# Nanobody recognition of a DUF3795 domain

This site on a DUF3795 domain-containing protein from Methanomicrobiales poses a mixed chemical problem. Helices rich in glutamate, arginine and lysine lie beside loops that expose backbone groups and small nonpolar patches, so a binder must accommodate charges of both signs while pairing with backbone and covering hydrophobic surface. All structures and changes in binding described here are computational predictions, with no laboratory measurement behind them.

Target sequence: MTHLSPLLIAPCGINCGLCIAYLREKNRCPGCRTEDAGSLNAYCARCRLRQCEDRTGEYCYECAGYPCTRLKRLDKRYAKYRTSVLENLREIRERGVAEFVEQEKVRWTCPECGNILSMHRDRCLHCGRTW

Starting nanobody: EVQLLESGGGEVQPGGSLRLSCAASGFTFSDYQMSWYRQAPGKQREWVSVIARSGRTIYAESVKGRFTISRDNAKNTLYLQMSSLRAEDTAVYYCVRLSPKPGGYPTSTDWYWGQGTLVTVKP

Here is the predicted structure of the unmutated complex.
Amino acid sequence: MTHLSPLLIAPCGINCGLCIAYLREKNRCPGCRTEDAGSLNAYCARCRLRQCEDRTGEYCYECAGYPCTRLKRLDKRYAKYRTSVLENLREIRERGVAEFVEQEKVRWTCPECGNILSMHRDRCLHCGRTW
Amino acid sequence: EVQLLESGGGEVQPGGSLRLSCAASGFTFSDYQMSWYRQAPGKQREWVSVIARSGRTIYAESVKGRFTISRDNAKNTLYLQMSSLRAEDTAVYYCVRLSPKPGGYPTSTDWYWGQGTLVTVKP
């Protein structure tokens, strides 16, 4: 199944279900919550936010230092992908991850053909329309 | 000026049906994906359904199989056919014009919201 899932939402608020590494046909990433860290790309395997010891729960907002400098830098870096991890975490905290995932379907539906998009691509993988 | 005017709300018994309409003006309707959202009393707005420019439809899990979104580009009108209604479907339903580009957040000024139409499913 290629459906968006709560299990694909990283502790930092990144939606791994929209990552090209998850969506591609070969060497597919299982999402950063995998128990098999060896299956992740080097960047994700070494990710300080994924490996953070200060988080006491499922998401970064469950940390006394939230929002930390690393998270703020990630938020700024992902703006070019139309993604705010801080906004995602706020939504998850307020409405729950299941409802957040439902809303992600709206945000990431190709306006032309209605198929799921990757946040890392400027074109739809299905119809080729550039956005 | 963008206008979205919802109609068709009302009271209905559990298991009943309603059809909502949204008359759009002030923009080229066929250029936009369109959506329905709803807000139950005391709750946050939640997504119901979206229809792409191609006519492809996507539904929230809570309404899949019971609701049908459709559009008539010649009439600049968006529809929501609701059936098998339940008490938890009680909400104000909003017609929404989404941003022309994907990835926008619901709080964006690129999203335009109608005034809403109330649907009440009696217990």

Numbering is sequential along each chain and follows no antibody scheme. In the starting model, the nanobody's CDR2 lies along the target loop from P111 to N115, its CDR3 reaches target R82, R107 and W131, and its framework W47 rests on a target helix at E102, K105 and V106. Each variant is built on and compared with the working design, the best found up to that point.

## CDR2 and the target loop

S54->R/L98->W, in CDR2 and CDR3 respectively, is predicted to be strongly deleterious. Binder R54 keeps the serine's backbone pairing with target E112 and adds a salt bridge, but gives up a second hydrogen bond to that residue's backbone. Binder W98 covers target V106 as the leucine does, while binder G103 and G104 each lose a hydrogen bond to target R107. The added bulk may unsettle CDR3, although neither change is isolated.

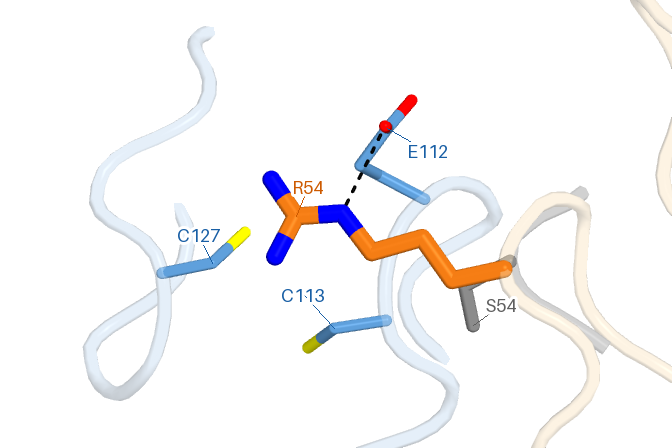
S54->R beside target E112 and C113, with the old side chain in gray, the new one in orange and target residues in blue. Only one of the repeated predictions is pictured each time, with dashes for its possible hydrogen bonds; the description keeps to bonds found in a majority of the models.

The prediction for S54->D/G103->L is also strongly deleterious. No reliable pose emerges, so the new contacts are unknown. Aspartate would bring a negative charge near target E112, and leucine could hinder the backbone pairing of CDR3 G103 with target R107. The starting sequence remains the working design.

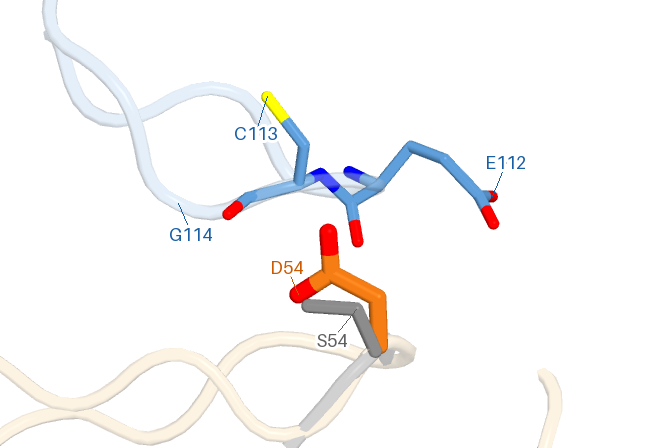
S54->D laid onto the earlier design's pose, near target E112, C113 and G114.

R56->N/T109->S, in CDR2 and CDR3, is predicted to be beneficial. Binder R56 hydrogen-bonds to target N115 and the G114 backbone, whereas the shorter asparagine bonds to the backbone of target C113. Binder I58 also gains contact with target M1. Binder position 109 has no persistent target contact with either side chain, and the source of the gain is unresolved. Both changes enter the working design.

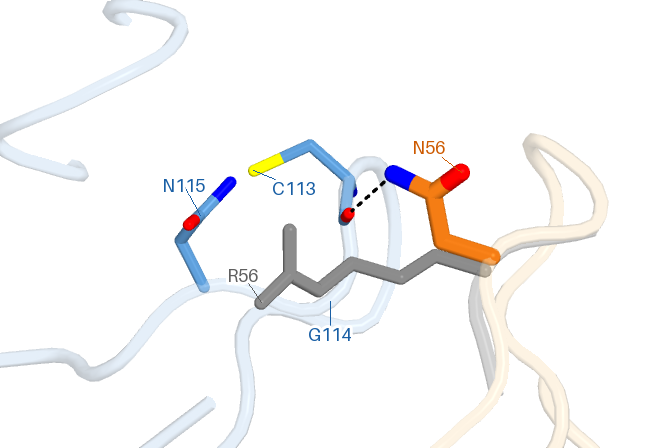
R56->N with target C113, G114 and N115.

## CDR3 and the charged helices

The single CDR3 change Y105->R is predicted to be beneficial and is carried forward. The tyrosine lies against target S84, E87 and R107 and hydrogen-bonds to S84, N88 and R107. Arginine instead forms a salt bridge with target E91 while still lying against R107. Reaching the glutamate plausibly outweighs both the neighboring positive charge and the lost hydrogen bonds.

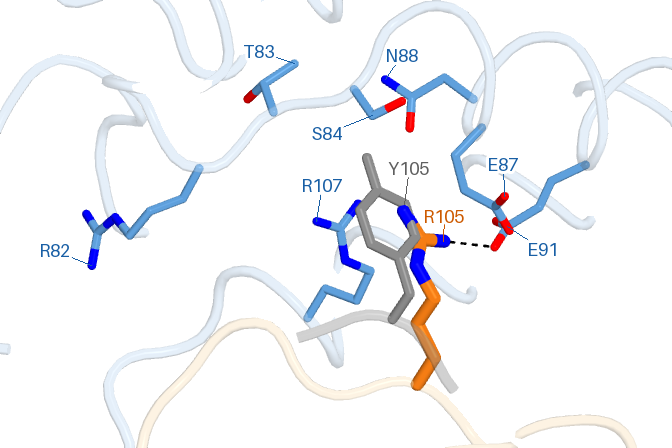
Y105->R among target S84, E87, N88, E91 and R107.

Q33->N/S54->G/R105->K, spanning all three CDRs, has a strongly deleterious predicted effect. Binder K105 preserves the salt bridge to target E91, but N33 only grazes target P111, which the glutamine covers, and G54 loses the serine's hydrogen bonds to target E112. The nanobody shifts on the target. A looser hold on the target loop is a likelier cause than the lysine, though the changes cannot be separated.

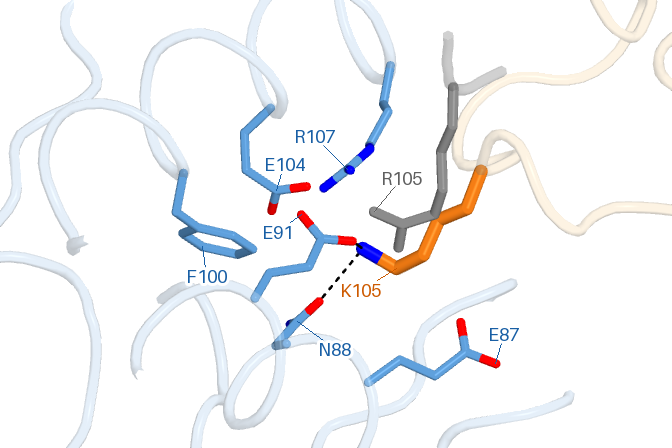
R105->K with target E87, N88, E91 and R107.

Within CDR3, P100->L/G104->N is predicted to be strongly deleterious. Both positions make only glancing contact before and after, so their own contacts explain little. Elsewhere, binder E61 loses its backbone hydrogen bond to target E102, and binder K101 leaves target W131. Removing the proline's backbone restraint may alter the shape of CDR3.

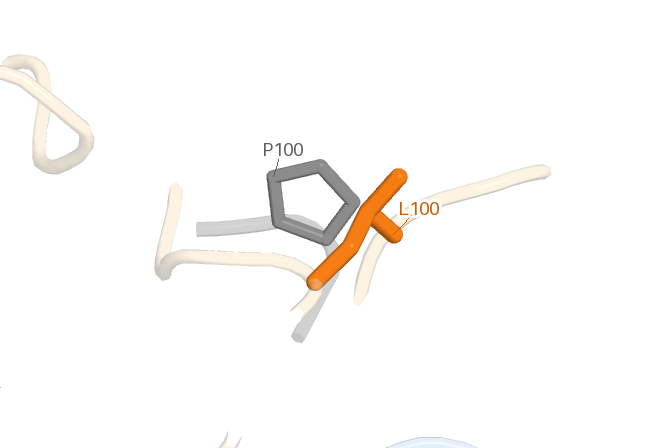
P100->L, with no target residue close enough to be drawn.

For I58->T/R105->S/P106->G, in CDR2 and CDR3, the predicted effect is deleterious. Binder S105 hydrogen-bonds to target S84 and N88 but has no salt bridge to E91. Binder T58 trades target T109 and G114 for M1, and binder G106 exchanges the proline's contact with target Q103 for a backbone hydrogen bond to target R107. The new bonds apparently do not repay the lost packing and charge pairing.

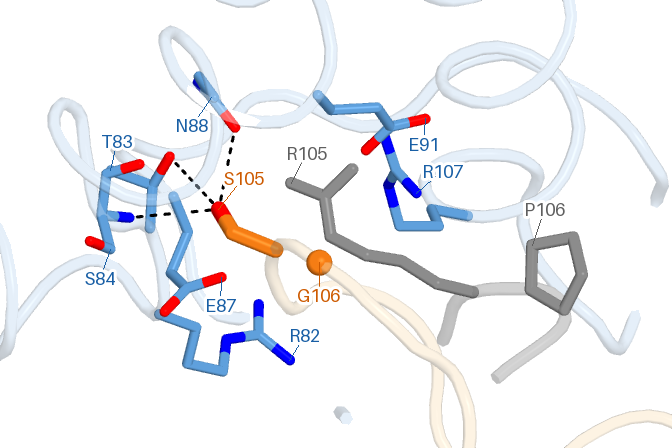
R105->S/P106->G near target S84, N88, E91 and R107, with the old binder laid onto the new pose.

## The surface from target Q103 to P111

I58->L, in CDR2, is predicted to be neutral and is not adopted. Leucine keeps the isoleucine's contact with target T109 and drops the one with target G114, suggesting that the latter contributes little.

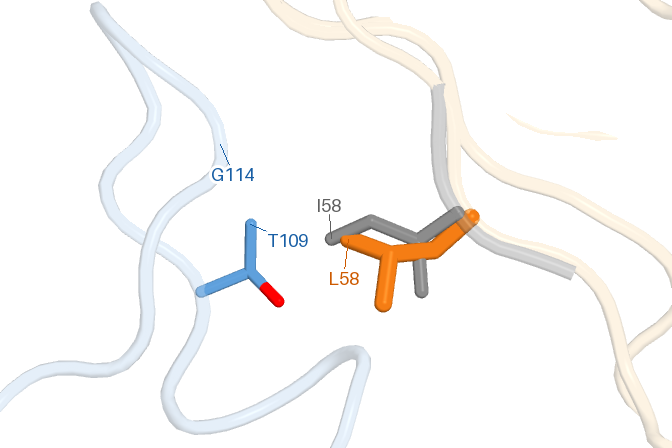
I58->L beside target T109 and G114.

Combining Q33->R/N56->G/P100->D is predicted to be deleterious. In CDR1, R33 stays on target P111 and adds hydrogen bonds to the backbone of target V106 and T109. Binder G56, however, loses the asparagine's bond to target C113, and D100 replaces a CDR3 proline while scarcely reaching the target. Greater loop flexibility or the cost of partly burying a charge could each be responsible.

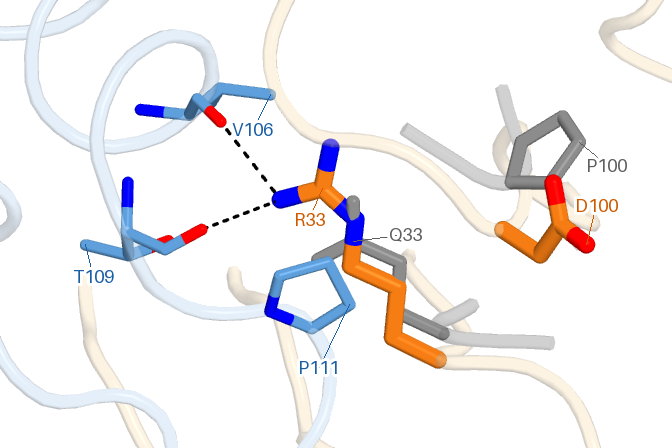
Q33->R/P100->D with target V106, T109 and P111.

Q33->M/S99->P/G104->L, in CDR1 and CDR3, is predicted to be beneficial. Methionine extends the glutamine's contact with target P111 to target T109, and its flexible nonpolar chain suits the proline ring and threonine methyl group. Binder P99 makes no lasting contact, and L104, like the glycine, only brushes target R107, so any contribution from them probably comes through loop shape. Binder P102 and R105 gain hydrogen bonds to target R82 and N88, respectively. All three changes join the working design, with no one of them shown to be the cause.

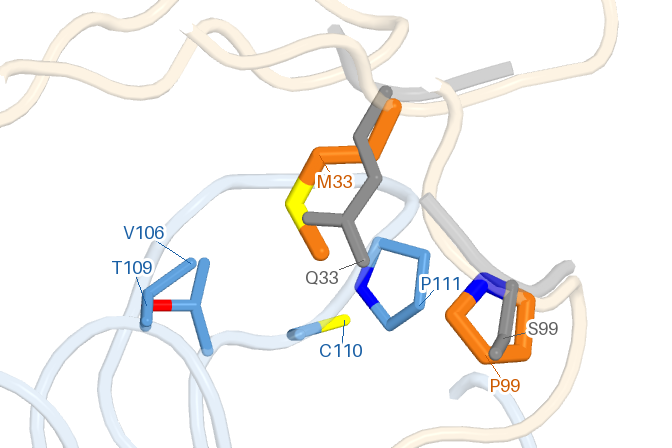
Q33->M/S99->P near target V106, T109 and P111.

On this new background, I58->L is again neutral in the prediction. Leucine retains target T109 and loses the isoleucine's contact with target M1. Either branched aliphatic side chain appears adequate here, and the working design keeps isoleucine.

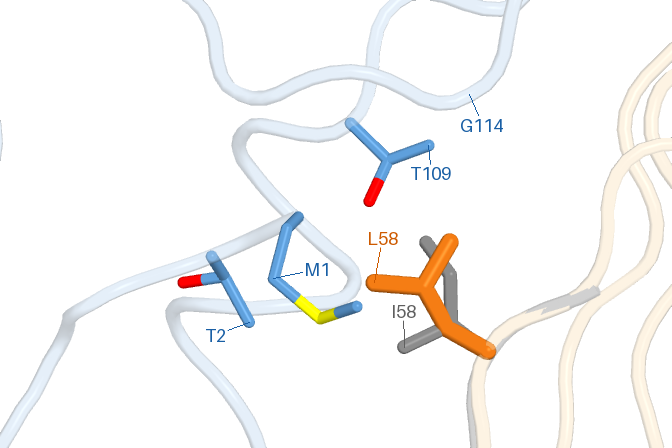
I58->L with target M1, T109 and G114.

At the base of CDR3, W111->Y is predicted to be neutral. Both rings only skim target Q103, consistent with a peripheral position that tolerates a smaller aromatic residue. The tryptophan stays.

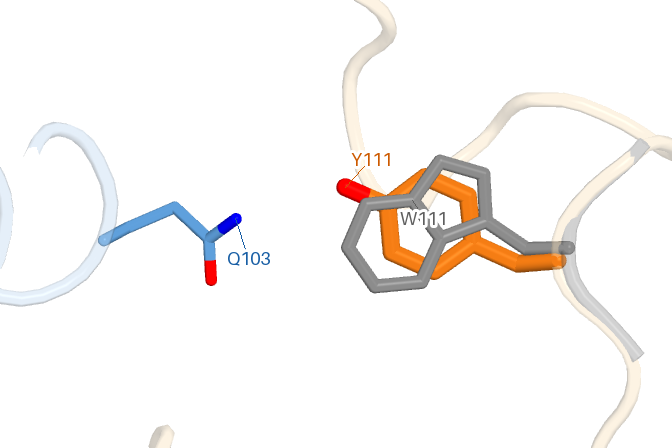
W111->Y beside target Q103.

M33->R/L104->P has a deleterious predicted effect. Binder R33 again hydrogen-bonds to target V106 and T109 and contacts P111, but lacks the methionine's packing against T109. Binder P104 is as marginal to target R107 as the leucine. Both variants containing R33 fall behind, which hints that a charge is costly here, although the proline could also strain CDR3.

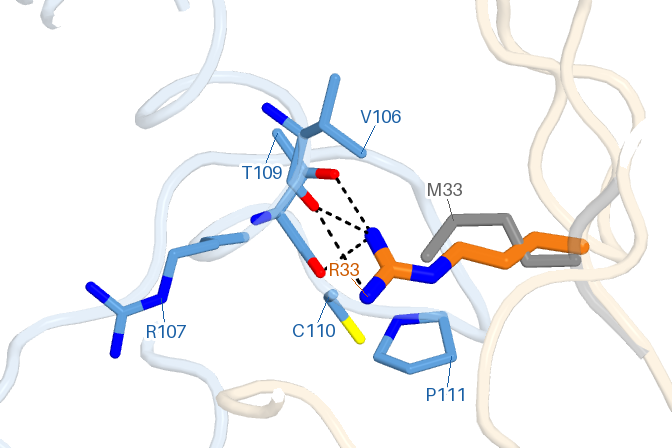
M33->R with target V106, T109 and P111.

## The CDR3 tip and the flanks of CDR2

P102->W, alone in CDR3, is predicted to be deleterious. The proline sits among target P111, L117 and W131, with its backbone hydrogen-bonded to target R82. Tryptophan spreads farther, reaching target W108, D122 and R123, but loses P111 and the hydrogen bond, and binder R53 also stops packing against P111. A compact fit seems to matter more here than broad coverage.

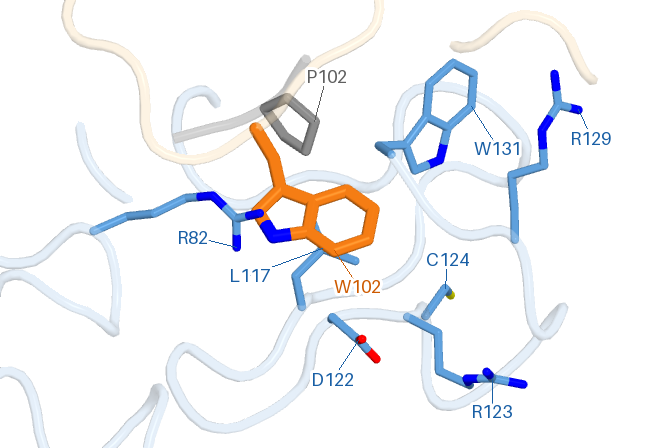
P102->W among target R82, L117, D122, R123 and W131.

The CDR2 reversion N56->R is predicted to be neutral, and asparagine is retained. Arginine still lies against target C113 but moves the hydrogen bond from the backbone of C113 to that of G114. Either arrangement appears to serve, which cautions against crediting the earlier R56->N/T109->S gain to asparagine alone.

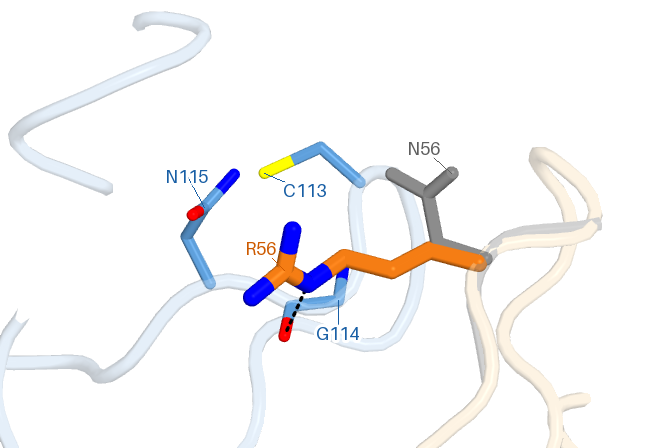
N56->R with target C113, G114 and N115.

A52->F/P102->E/P106->H, in CDR2 and CDR3, is predicted to be strongly deleterious, and the complex has no dependable modelled arrangement. In the working design, binder A52 meets target C113, P102 occupies the nonpolar patch around target L117, and P106 rests on target Q103. Crowding by the larger rings, or a carboxylate against that patch, could disrupt the fit, but there are no new contacts to confirm either idea.

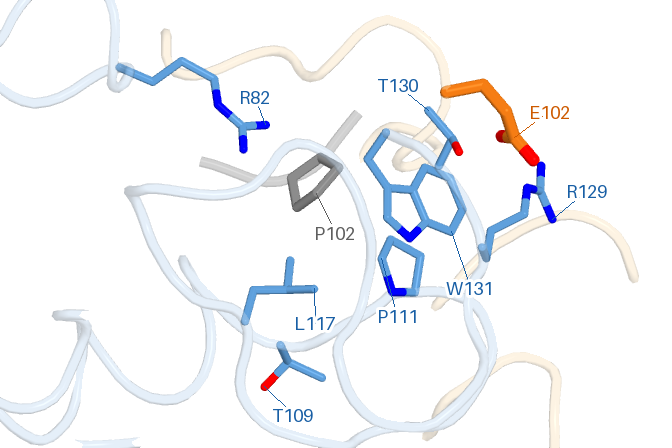
P102->E laid onto the earlier design's pose, near target R82, P111, L117 and W131.

For V50->Y, at the start of CDR2, the prediction is deleterious. Tyrosine keeps the valine's contact with target V106 and adds hydrogen bonds to target T109 and the G114 backbone. Meanwhile, binder I58 loses target T109, binder W47 loses target K105, and binder E61 loses its hydrogen bond to target E102. The large ring probably makes its contacts at the expense of its neighbors.

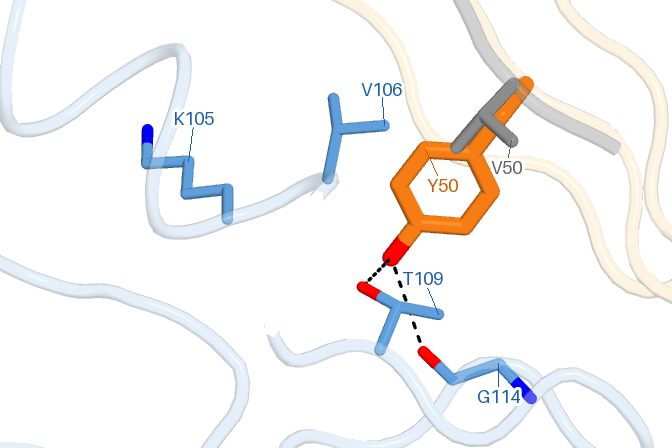
V50->Y with target K105, V106, T109 and G114.

## The assembled interface

The best design overall carries Q33->M/R56->N/S99->P/G104->L/Y105->R/T109->S. Together these changes are predicted to be strongly beneficial relative to the start, and the interface is modelled with confidence.

Final nanobody: EVQLLESGGGEVQPGGSLRLSCAASGFTFSDYMMSWYRQAPGKQREWVSVIARSGNTIYAESVKGRFTISRDNAKNTLYLQMSSLRAEDTAVYYCVRLPPKPGLRPTSSDWYWGQGTLVTVKP

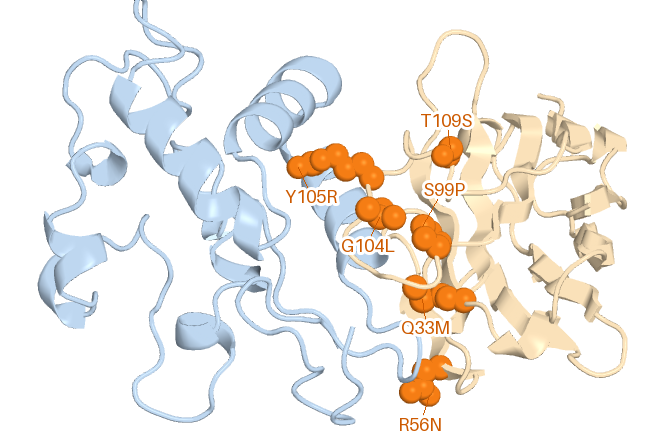
The whole final complex, with the target in pale blue, the binder in pale orange and side chains that differ from the start as orange spheres.

The predictions favor a binder that pairs with the target's backbone in two places, through binder R53 and S54 at target P111 and E112, and through binder G103 at target R107. Framework W47, never varied, covers the adjoining helix. Among side chains, single changes give the clearest support for arginine at binder position 105, reaching target E91, a compact proline at 102, against target P111, L117 and W131, and a small valine at 50, against target V106. Methionine at binder position 33, over target T109 and P111, is favored in combination with binder P99 and L104.

There is latitude at binder position 56 for asparagine or arginine, at 58 for isoleucine or leucine, and at 111 for tryptophan or tyrosine. The predictions disfavor the large aromatics tried at binder positions 50 and 102. On the weaker evidence of combined changes, they also disfavor arginine at 33 and replacement of binder A52, S54, P100, G103 or P106. Overall, they favor side chains that fit the available space and preserve the backbone pairing over ones that add contacts while displacing their neighbors.